Biochemist: The target is the phosphocarrier protein HPr from Collinsella, and the binder is an 82-residue minibinder. Here are the two sequences.
Target: MYSKTTTIVNASGLHARPAAVFAKQAGAYESKVTIRNITKASSALDATSMLSIMMLAAKQGDEVEIAAEGADEEKAVDELVQLLEDGCGE
Starting binder: SSPEIREAAREILKLVREKIKDRRLKREIIAYLKKNRGNKKALKKLVEVLKDWLDEIFADPEEYEADMRILDRIQRALDRIQ

A model of the two together, with the target as the first chain:
């Protein structure tokens, strides 16, 4: 298990477009990846599900935690945190 | 599960099939509805998400107000179920 936190930078939060980008990349790892909204005290949800990410209701400035368990867990978390900090292509 | 909860799930499904633009999101919501068709709390959460993001995820901007009223009605129906 490896985890990191970061802050959502997207002006409209993790809405449908960044949610789709994030979920697609999260599905590319061998590890099981989850995301939770720390600011809103959500449970950890499947990071490969676009709907689950939208259900986080993560807005600009919210803190989120990315966690992964598996052979590539550190790569998965580090790269997904970077993707969020890059705004998921926005 | 209550027949009223299942009816709400069918109403949400009908709206989702007609209005959701993104095919991946549509498939995920349909799967969510199938898994949760008798679960009031899960359906209420889904309605909240649809309302919060309606202008991004629904087709036909000229129909957004009518679509929001449908979601409001479904939400009220779910809220009334014991």
């Amino acid at each position: 298990m490896y985890s990191k936190t970061t802050t959502i930078v997207n002006a409209s939060g993790l809405h449908a477009r960044p949610a789709a980008v994030f979920a697609k990349q999260a599905g590319a790892y061998e590890s099981k990846v989850t995301i939770r909204n720390i600011t809103k005290a959500s449970s950890a949800l499947d990071a490969t599900s676009m709907l689950s990410i939208m259900m986080l209701a993560a807005k600009q400035g919210d803190e989120v935690e990315i966690a992964a368990e598996g052979a590539d867990e550190e790569k998965a978390v580090d790269e997904l945190v970077q993707l969020l900090e890059d705004g998921c292509g926005e | 599960s209550s027949p009223e909860i299942r009816e709400a799930a069918r109403e949400i499904l009908k709206l989702v099939r007609e209005k959701i633009k993104d095919r991946r999101l549509k498939r995920e919501i349909i799967a969510y509805l199938k898994k949760n068709r008798g679960n009031k709390k899960a359906l209420k959460k889904l309605v909240e998400v649809l309302k919060d993001w309606l202008d991004e995820i629904f087709a036909d901007p000229e129909e957004y107000e009518a679509d929001m009223r449908i979601l409001d009605r479904i939400q009220r129906a779910l809220d009334r179920i014991q």
Everything we discuss is computed: the structures are models, and a structure prediction model's interface score, not an assay, decides whether a change counts as better or worse. The starting binder is our first reference. Does L25V together with I57T give this binder better affinity for the target than the reference has?

Structural biologist: No, the predicted affinity is much poorer. L25 is on the binder's helix 2, where it packs against the target's M50, L51 and M54. V25 keeps only a marginal contact with M50. On helix 3, I57 lightly touches the target's A16 and M54, and T57 holds no steady contact. The whole pose shifts too, and the binder's E28 and I29 lose contacts. The shorter V25 probably fills less of the greasy surface, but the two changes aren't separated.

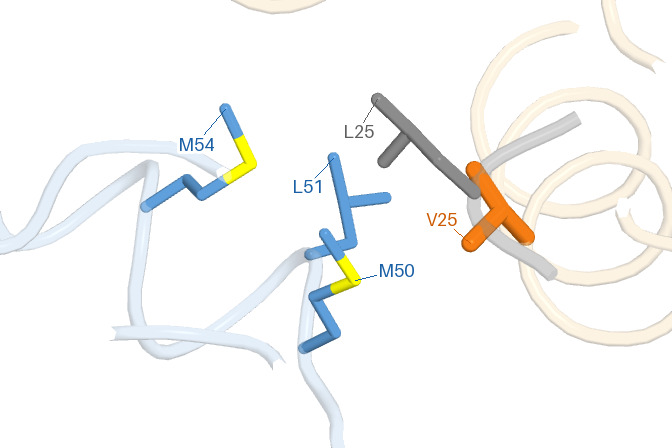
L25V in close-up, with the old side chain in gray, the new one in orange and the target's M50, L51 and M54 in blue. Each close-up shows one of several predicted models, with close polar atoms joined by dashes; some don't hold up in repeat predictions, and the text doesn't count them.

Biochemist: The reference is still the starting binder. Were it to carry E28L and V49M, how would it fare against the target?

Structural biologist: Likely much worse than the reference. E28, on helix 2, hydrogen-bonds to the target's S49 and to the backbone of M50 and L51, while also packing on all three. L28 retains contact with L51 alone. On helix 3, M49 touches the target's M54 and M55 just as V49 did. Losing a charged, hydrogen-bonding group beside S49 is a plausible cause, though V49M can't be cleared from this pair.

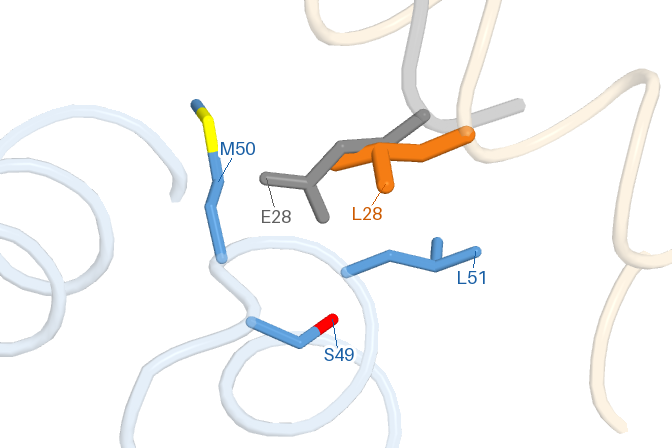
E28L in close-up, with the target's S49, M50 and L51.

Biochemist: Say whether L25M plus E28R hurts or helps the binder's binding to the target.

Structural biologist: It hurts, and by a large margin in the prediction. The reference has L25 on M50, L51 and M54, and E28 bonded to S49 and the neighboring backbone. With M25 and R28, the model can't settle on how the binder sits, so there are no new contacts to interpret. R28 does reverse the charge at a position where E28 makes several hydrogen bonds, which may matter, but the pair leaves each change's share unknown.

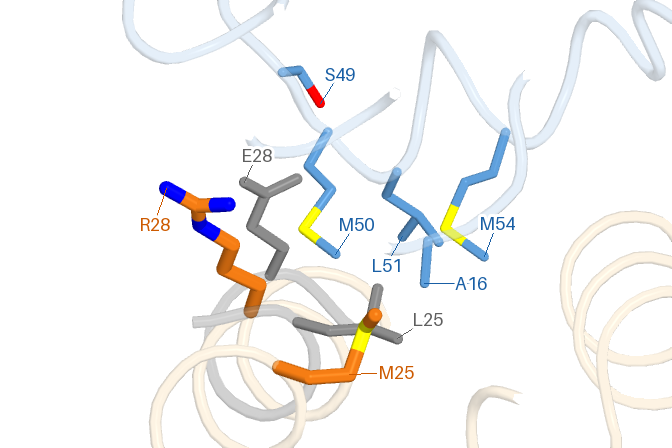
E28R and L25M in close-up, with the target's A16, S49, M50, L51 and M54.

Biochemist: Still the original reference, then. Does L25W on its own give better affinity than that?

Structural biologist: No, much poorer affinity is predicted. W25 keeps all of L25's contacts, with M50, L51 and M54, and adds the target's A16. Elsewhere, though, the binder's I29 loses L51 and its L46 loses M55, while R24 gains M50. The likely reading is that the bulky aromatic ring costs neighboring residues their places. More contact at one position isn't a better interface overall.

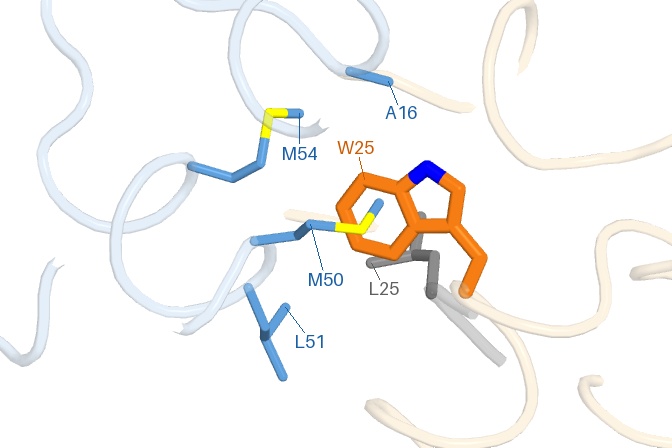
L25W in close-up, with the target's A16, M50, L51 and M54.

Biochemist: Were the reference to carry E28K and V49A, how would it fare?

Structural biologist: Likely far worse. K28 replaces the negative charge of E28 with a positive one, and A49 trims V49, which packs on the target's M54 and M55 from helix 3. The candidate has no reliably modelled pose, so the contacts can't explain the drop. Charge reversal at 28 and lost greasy surface at 49 are both possible contributors.

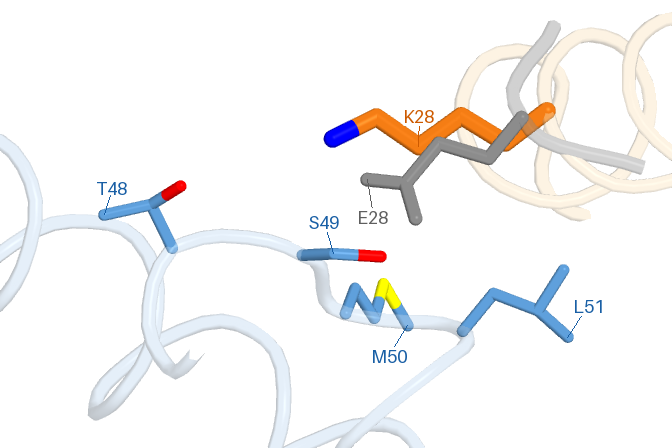
E28K in close-up, with the target's T48, S49, M50 and L51.

Biochemist: Say whether E28D with L46R hurts or helps binding. D28 at least keeps the negative charge.

Structural biologist: It hurts, again by a large predicted margin. D28 keeps the charge on a shorter side chain, so it may not reach S49 and the backbone of M50 and L51 as E28 does. L46, on helix 3, packs on the target's M55, and R46 puts a charge against that greasy residue. Either could be to blame: the model gives no dependable placement, and the changes came together.

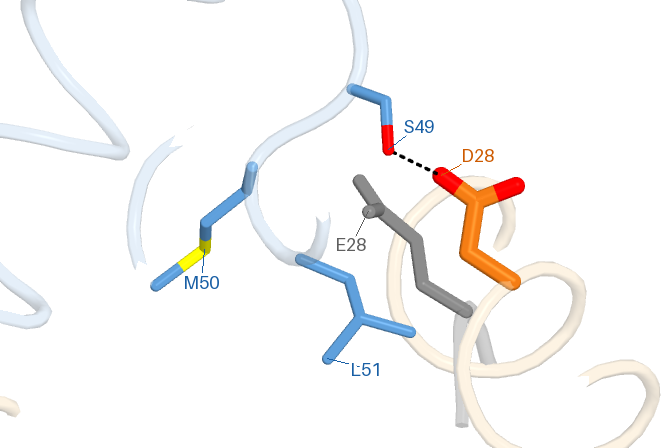
E28D in close-up, with the target's S49, M50 and L51.

Biochemist: Now a single change on helix 3, against the same reference. Does W53R give better affinity?

Structural biologist: Yes, better affinity is predicted. W53 packs on the target's H15 and M54. R53 gives up M54 but hydrogen-bonds to H15 and still packs on it, and the binder's I57 picks up contact with M54. A polar side chain that can bond to H15 probably suits this edge better than a large aromatic one. R53 is carried forward, so the reference is now the starting binder with W53R.

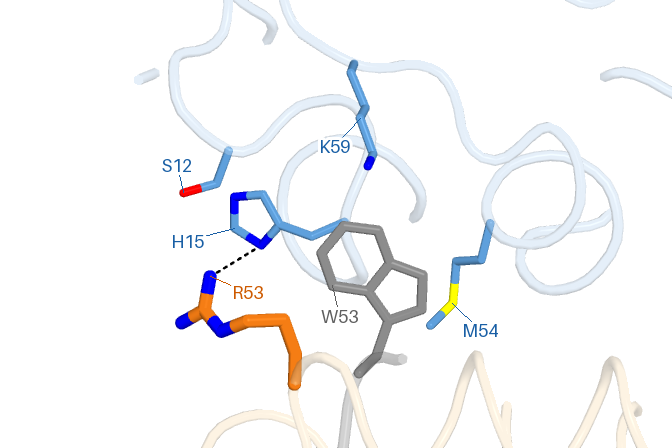
W53R in close-up, with the target's S12, H15, M54 and K59.

Biochemist: Were this new reference to carry I20V, how would it fare?

Structural biologist: Likely on par with the reference. I20 is in a loop of the binder and has no steady contact with the target, and neither does V20. Swapping one greasy side chain for a slightly smaller one away from the interface would be expected to matter little. The reference stays as it was, with I20.

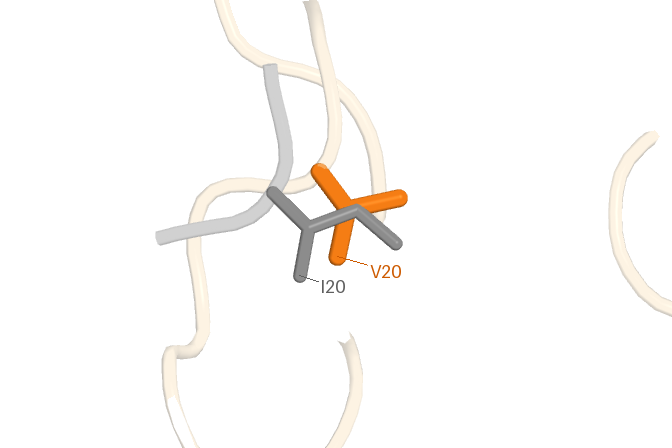
I20V in close-up, with no target residue near enough to be drawn.

Biochemist: Say whether E56A hurts or helps, with R53 in place.

Structural biologist: It hurts, and the predicted loss is large. E56, on helix 3, hydrogen-bonds to the target's H15 and to the backbone of A16 and R17, and packs on all three. A56 is left with some packing on H15. R53 also loses its hydrogen bond to H15, though it gains contact with M54. Because this is a single change, the loss can be put down to it: alanine has no polar group to replace those hydrogen bonds.

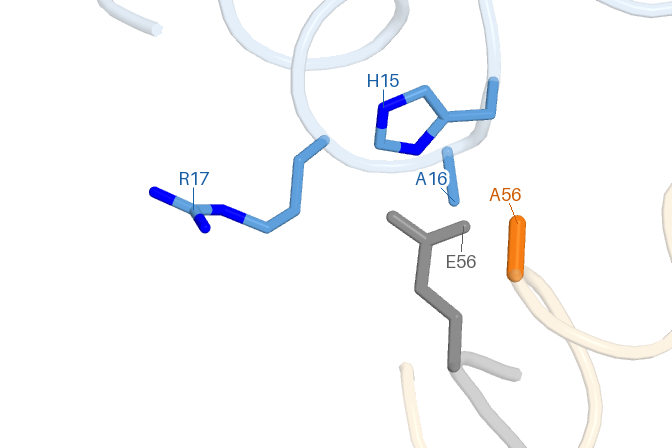
E56A in close-up, with the target's H15, A16 and R17.

Biochemist: Does R24Y plus K45R give better affinity than the R53 reference?

Structural biologist: No, poorer affinity is predicted. In the reference, R24 on helix 2 hydrogen-bonds to the backbone of the target's T48, and Y24 has no steady contact at all. On helix 3, K45 packs on M55 and bonds to its backbone, and R45 does the same. The contacts therefore point toward the loss at 24, but the pair was never split.

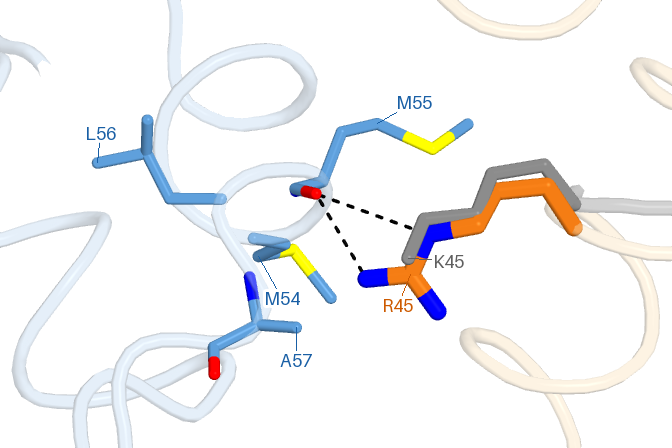
K45R in close-up, with the target's M54, M55, L56 and A57.

Biochemist: Were the reference to carry L25I and Y32R, how would it fare?

Structural biologist: Likely much worse. I25 still packs on the target's M50 and L51 but loses M54. Y32, on helix 2, packs on L51 and M55. R32 keeps L51, drops M55 and gains hydrogen bonds to S49 and S52. Those new bonds don't rescue the candidate. Around them, the binder's R24 loses the backbone of T48, K45 loses its packing on M55, and V49 loses M54. Placing a charge among methionines may be part of the cost, but L25I could share the blame.

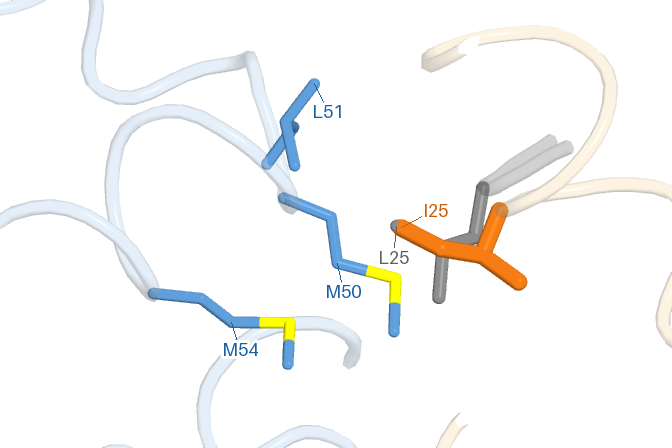
L25I in close-up, with the target's M50, L51 and M54.

Biochemist: Say whether L46H with R53A hurts or helps.

Structural biologist: It hurts, by a plain but not extreme predicted margin. H46 makes only glancing contact with the target's L51 and M55, where L46 packs firmly on M55. A53 loses R53's hydrogen bond to H15 and grazes A16 and M54. E28 also gives up its contacts with M50. A more polar group at 46 and a small, nonpolar one at 53 both look unfavorable, with no way to apportion the loss.

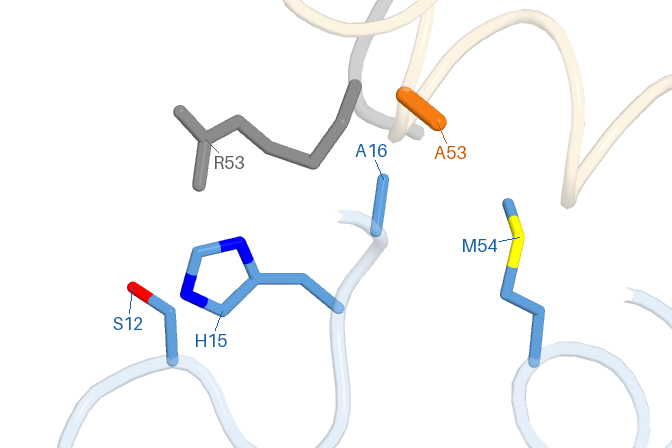
R53A in close-up, with the target's S12, H15, A16 and M54.

Biochemist: Does E28Q plus V49W give better affinity? Q28 is about the same size as E28.

Structural biologist: No, much poorer affinity is predicted. Q28 is polar but lacks E28's negative charge, and W49 puts a large ring where V49 packs on M54 and M55. The model finds no trustworthy pose, so the contacts are silent on the cause. The missing charge and the extra bulk are both candidates for it.

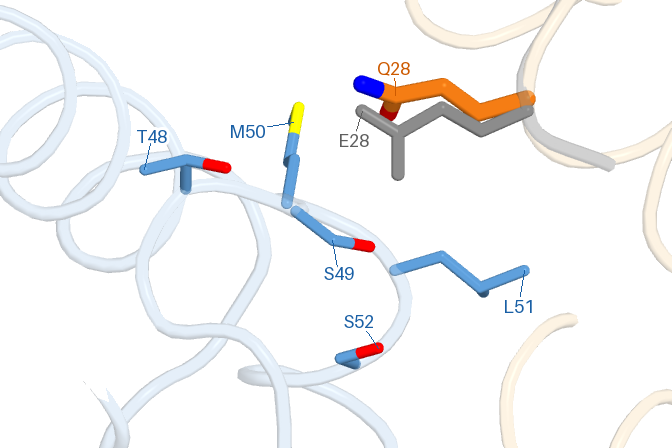
E28Q in close-up, with the variant laid onto the earlier design's pose beside the target's T48, S49, M50, L51 and S52.

Biochemist: Were the R53 reference to carry R24E and L46Y, how would it fare?

Structural biologist: Likely far worse. E24 reverses the charge of R24, which bonds to the backbone of T48, and Y46 swaps a compact greasy side chain for a larger aromatic one with a hydroxyl group, opposite M55. Once more no pose can be relied on, so the cause stays open between the two.

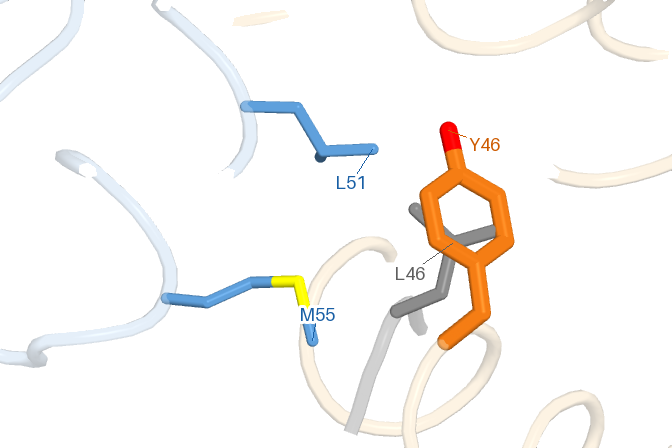
L46Y in close-up, with the target's L51 and M55.

Biochemist: Say whether R53N with I81A hurts or helps.

Structural biologist: It helps, by a plain predicted margin. N53 trades R53's contacts with H15 for a hydrogen bond to the backbone of A16 and packing on A16 and M54. There are costs: E28 loses its packing on M50, E56 its bond to the backbone of A16, and I57 its contact with M54. I81 sits in a loop without steady target contact, as does A81. The short polar N53 may explain the gain, though I81A isn't ruled out. Both changes are carried forward, so the reference now has N53 and A81.

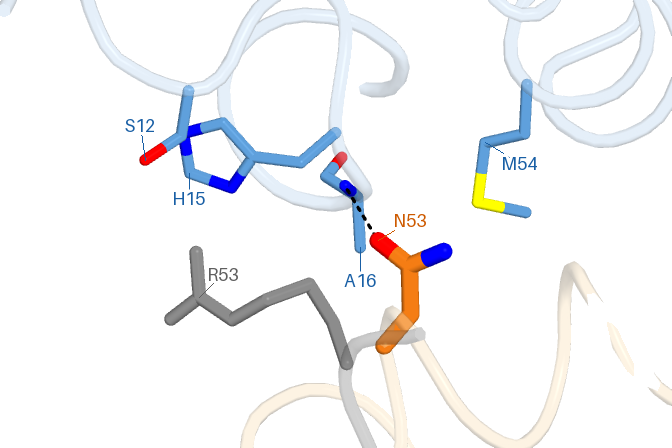
R53N in close-up, with the target's S12, H15, A16 and M54.

Biochemist: Against that reference, does N53T give better affinity?

Structural biologist: No, poorer affinity is predicted. T53 still packs on the target's M54 but loses both the packing on A16 and the hydrogen bond to its backbone. E56 regains a bond to the A16 backbone, which doesn't make up the difference. T53 is also polar, so polarity alone isn't enough here; N53's amide seems to suit A16 better. N53 stays.

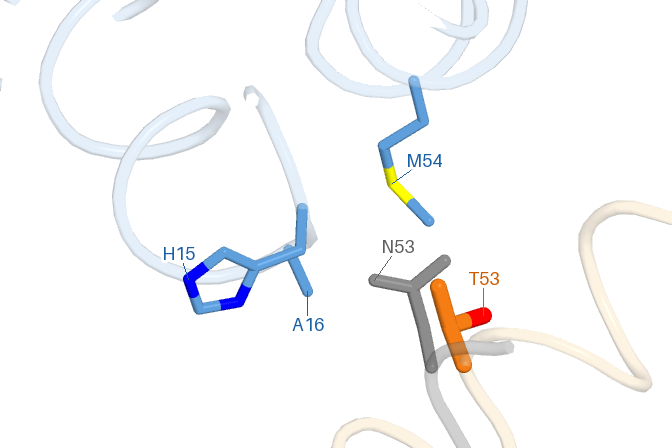
N53T in close-up, with the target's H15, A16 and M54.

Biochemist: So which design finishes as the overall best?

Structural biologist: The one carrying W53N and I81A relative to the starting binder. It is predicted to be far better than that start, with a confidently modelled interface.
Final binder: SSPEIREAAREILKLVREKIKDRRLKREIIAYLKKNRGNKKALKKLVEVLKDNLDEIFADPEEYEADMRILDRIQRALDRAQ

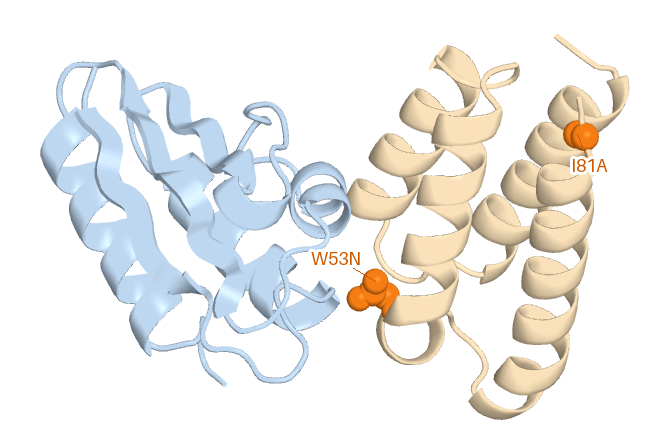
The whole final complex, with the target in pale blue, the binder in pale orange and the side chains that differ from the start as orange spheres.

Biochemist: What does this target want from a binder, then?

Structural biologist: The predictions favor a greasy center with polar contacts around it. At the center are the target's M50, L51, M54 and M55, met by the binder's L25, I29, Y32, L46 and V49. Position 25 favors leucine: tryptophan alone does much worse, and valine, methionine and isoleucine all fail, though each alongside another change. Position 46 seems to want leucine rather than arginine, histidine or tyrosine, and 49 seems content with valine, but those were tested only in pairs.

Glutamate is favored at two places. E56 has the clearest support, since removing it alone costs a great deal: it holds H15 and the nearby backbone. E28 serves S49 and the backbone beside it, and every pair that replaced it, with leucine, arginine, lysine, aspartate or glutamine, is predicted far worse. R24 and K45 add hydrogen bonds to the backbone of T48 and M55; K45R keeps its contacts, while losing R24 looks risky.

Position 53, near H15, A16 and M54, favors a polar side chain of the right shape. Arginine beats tryptophan, asparagine does better still in a pair, and threonine falls back. What to avoid is bulk at 25, charge or extra polarity against the methionines, and any trade of E28 or E56 for more greasy contact.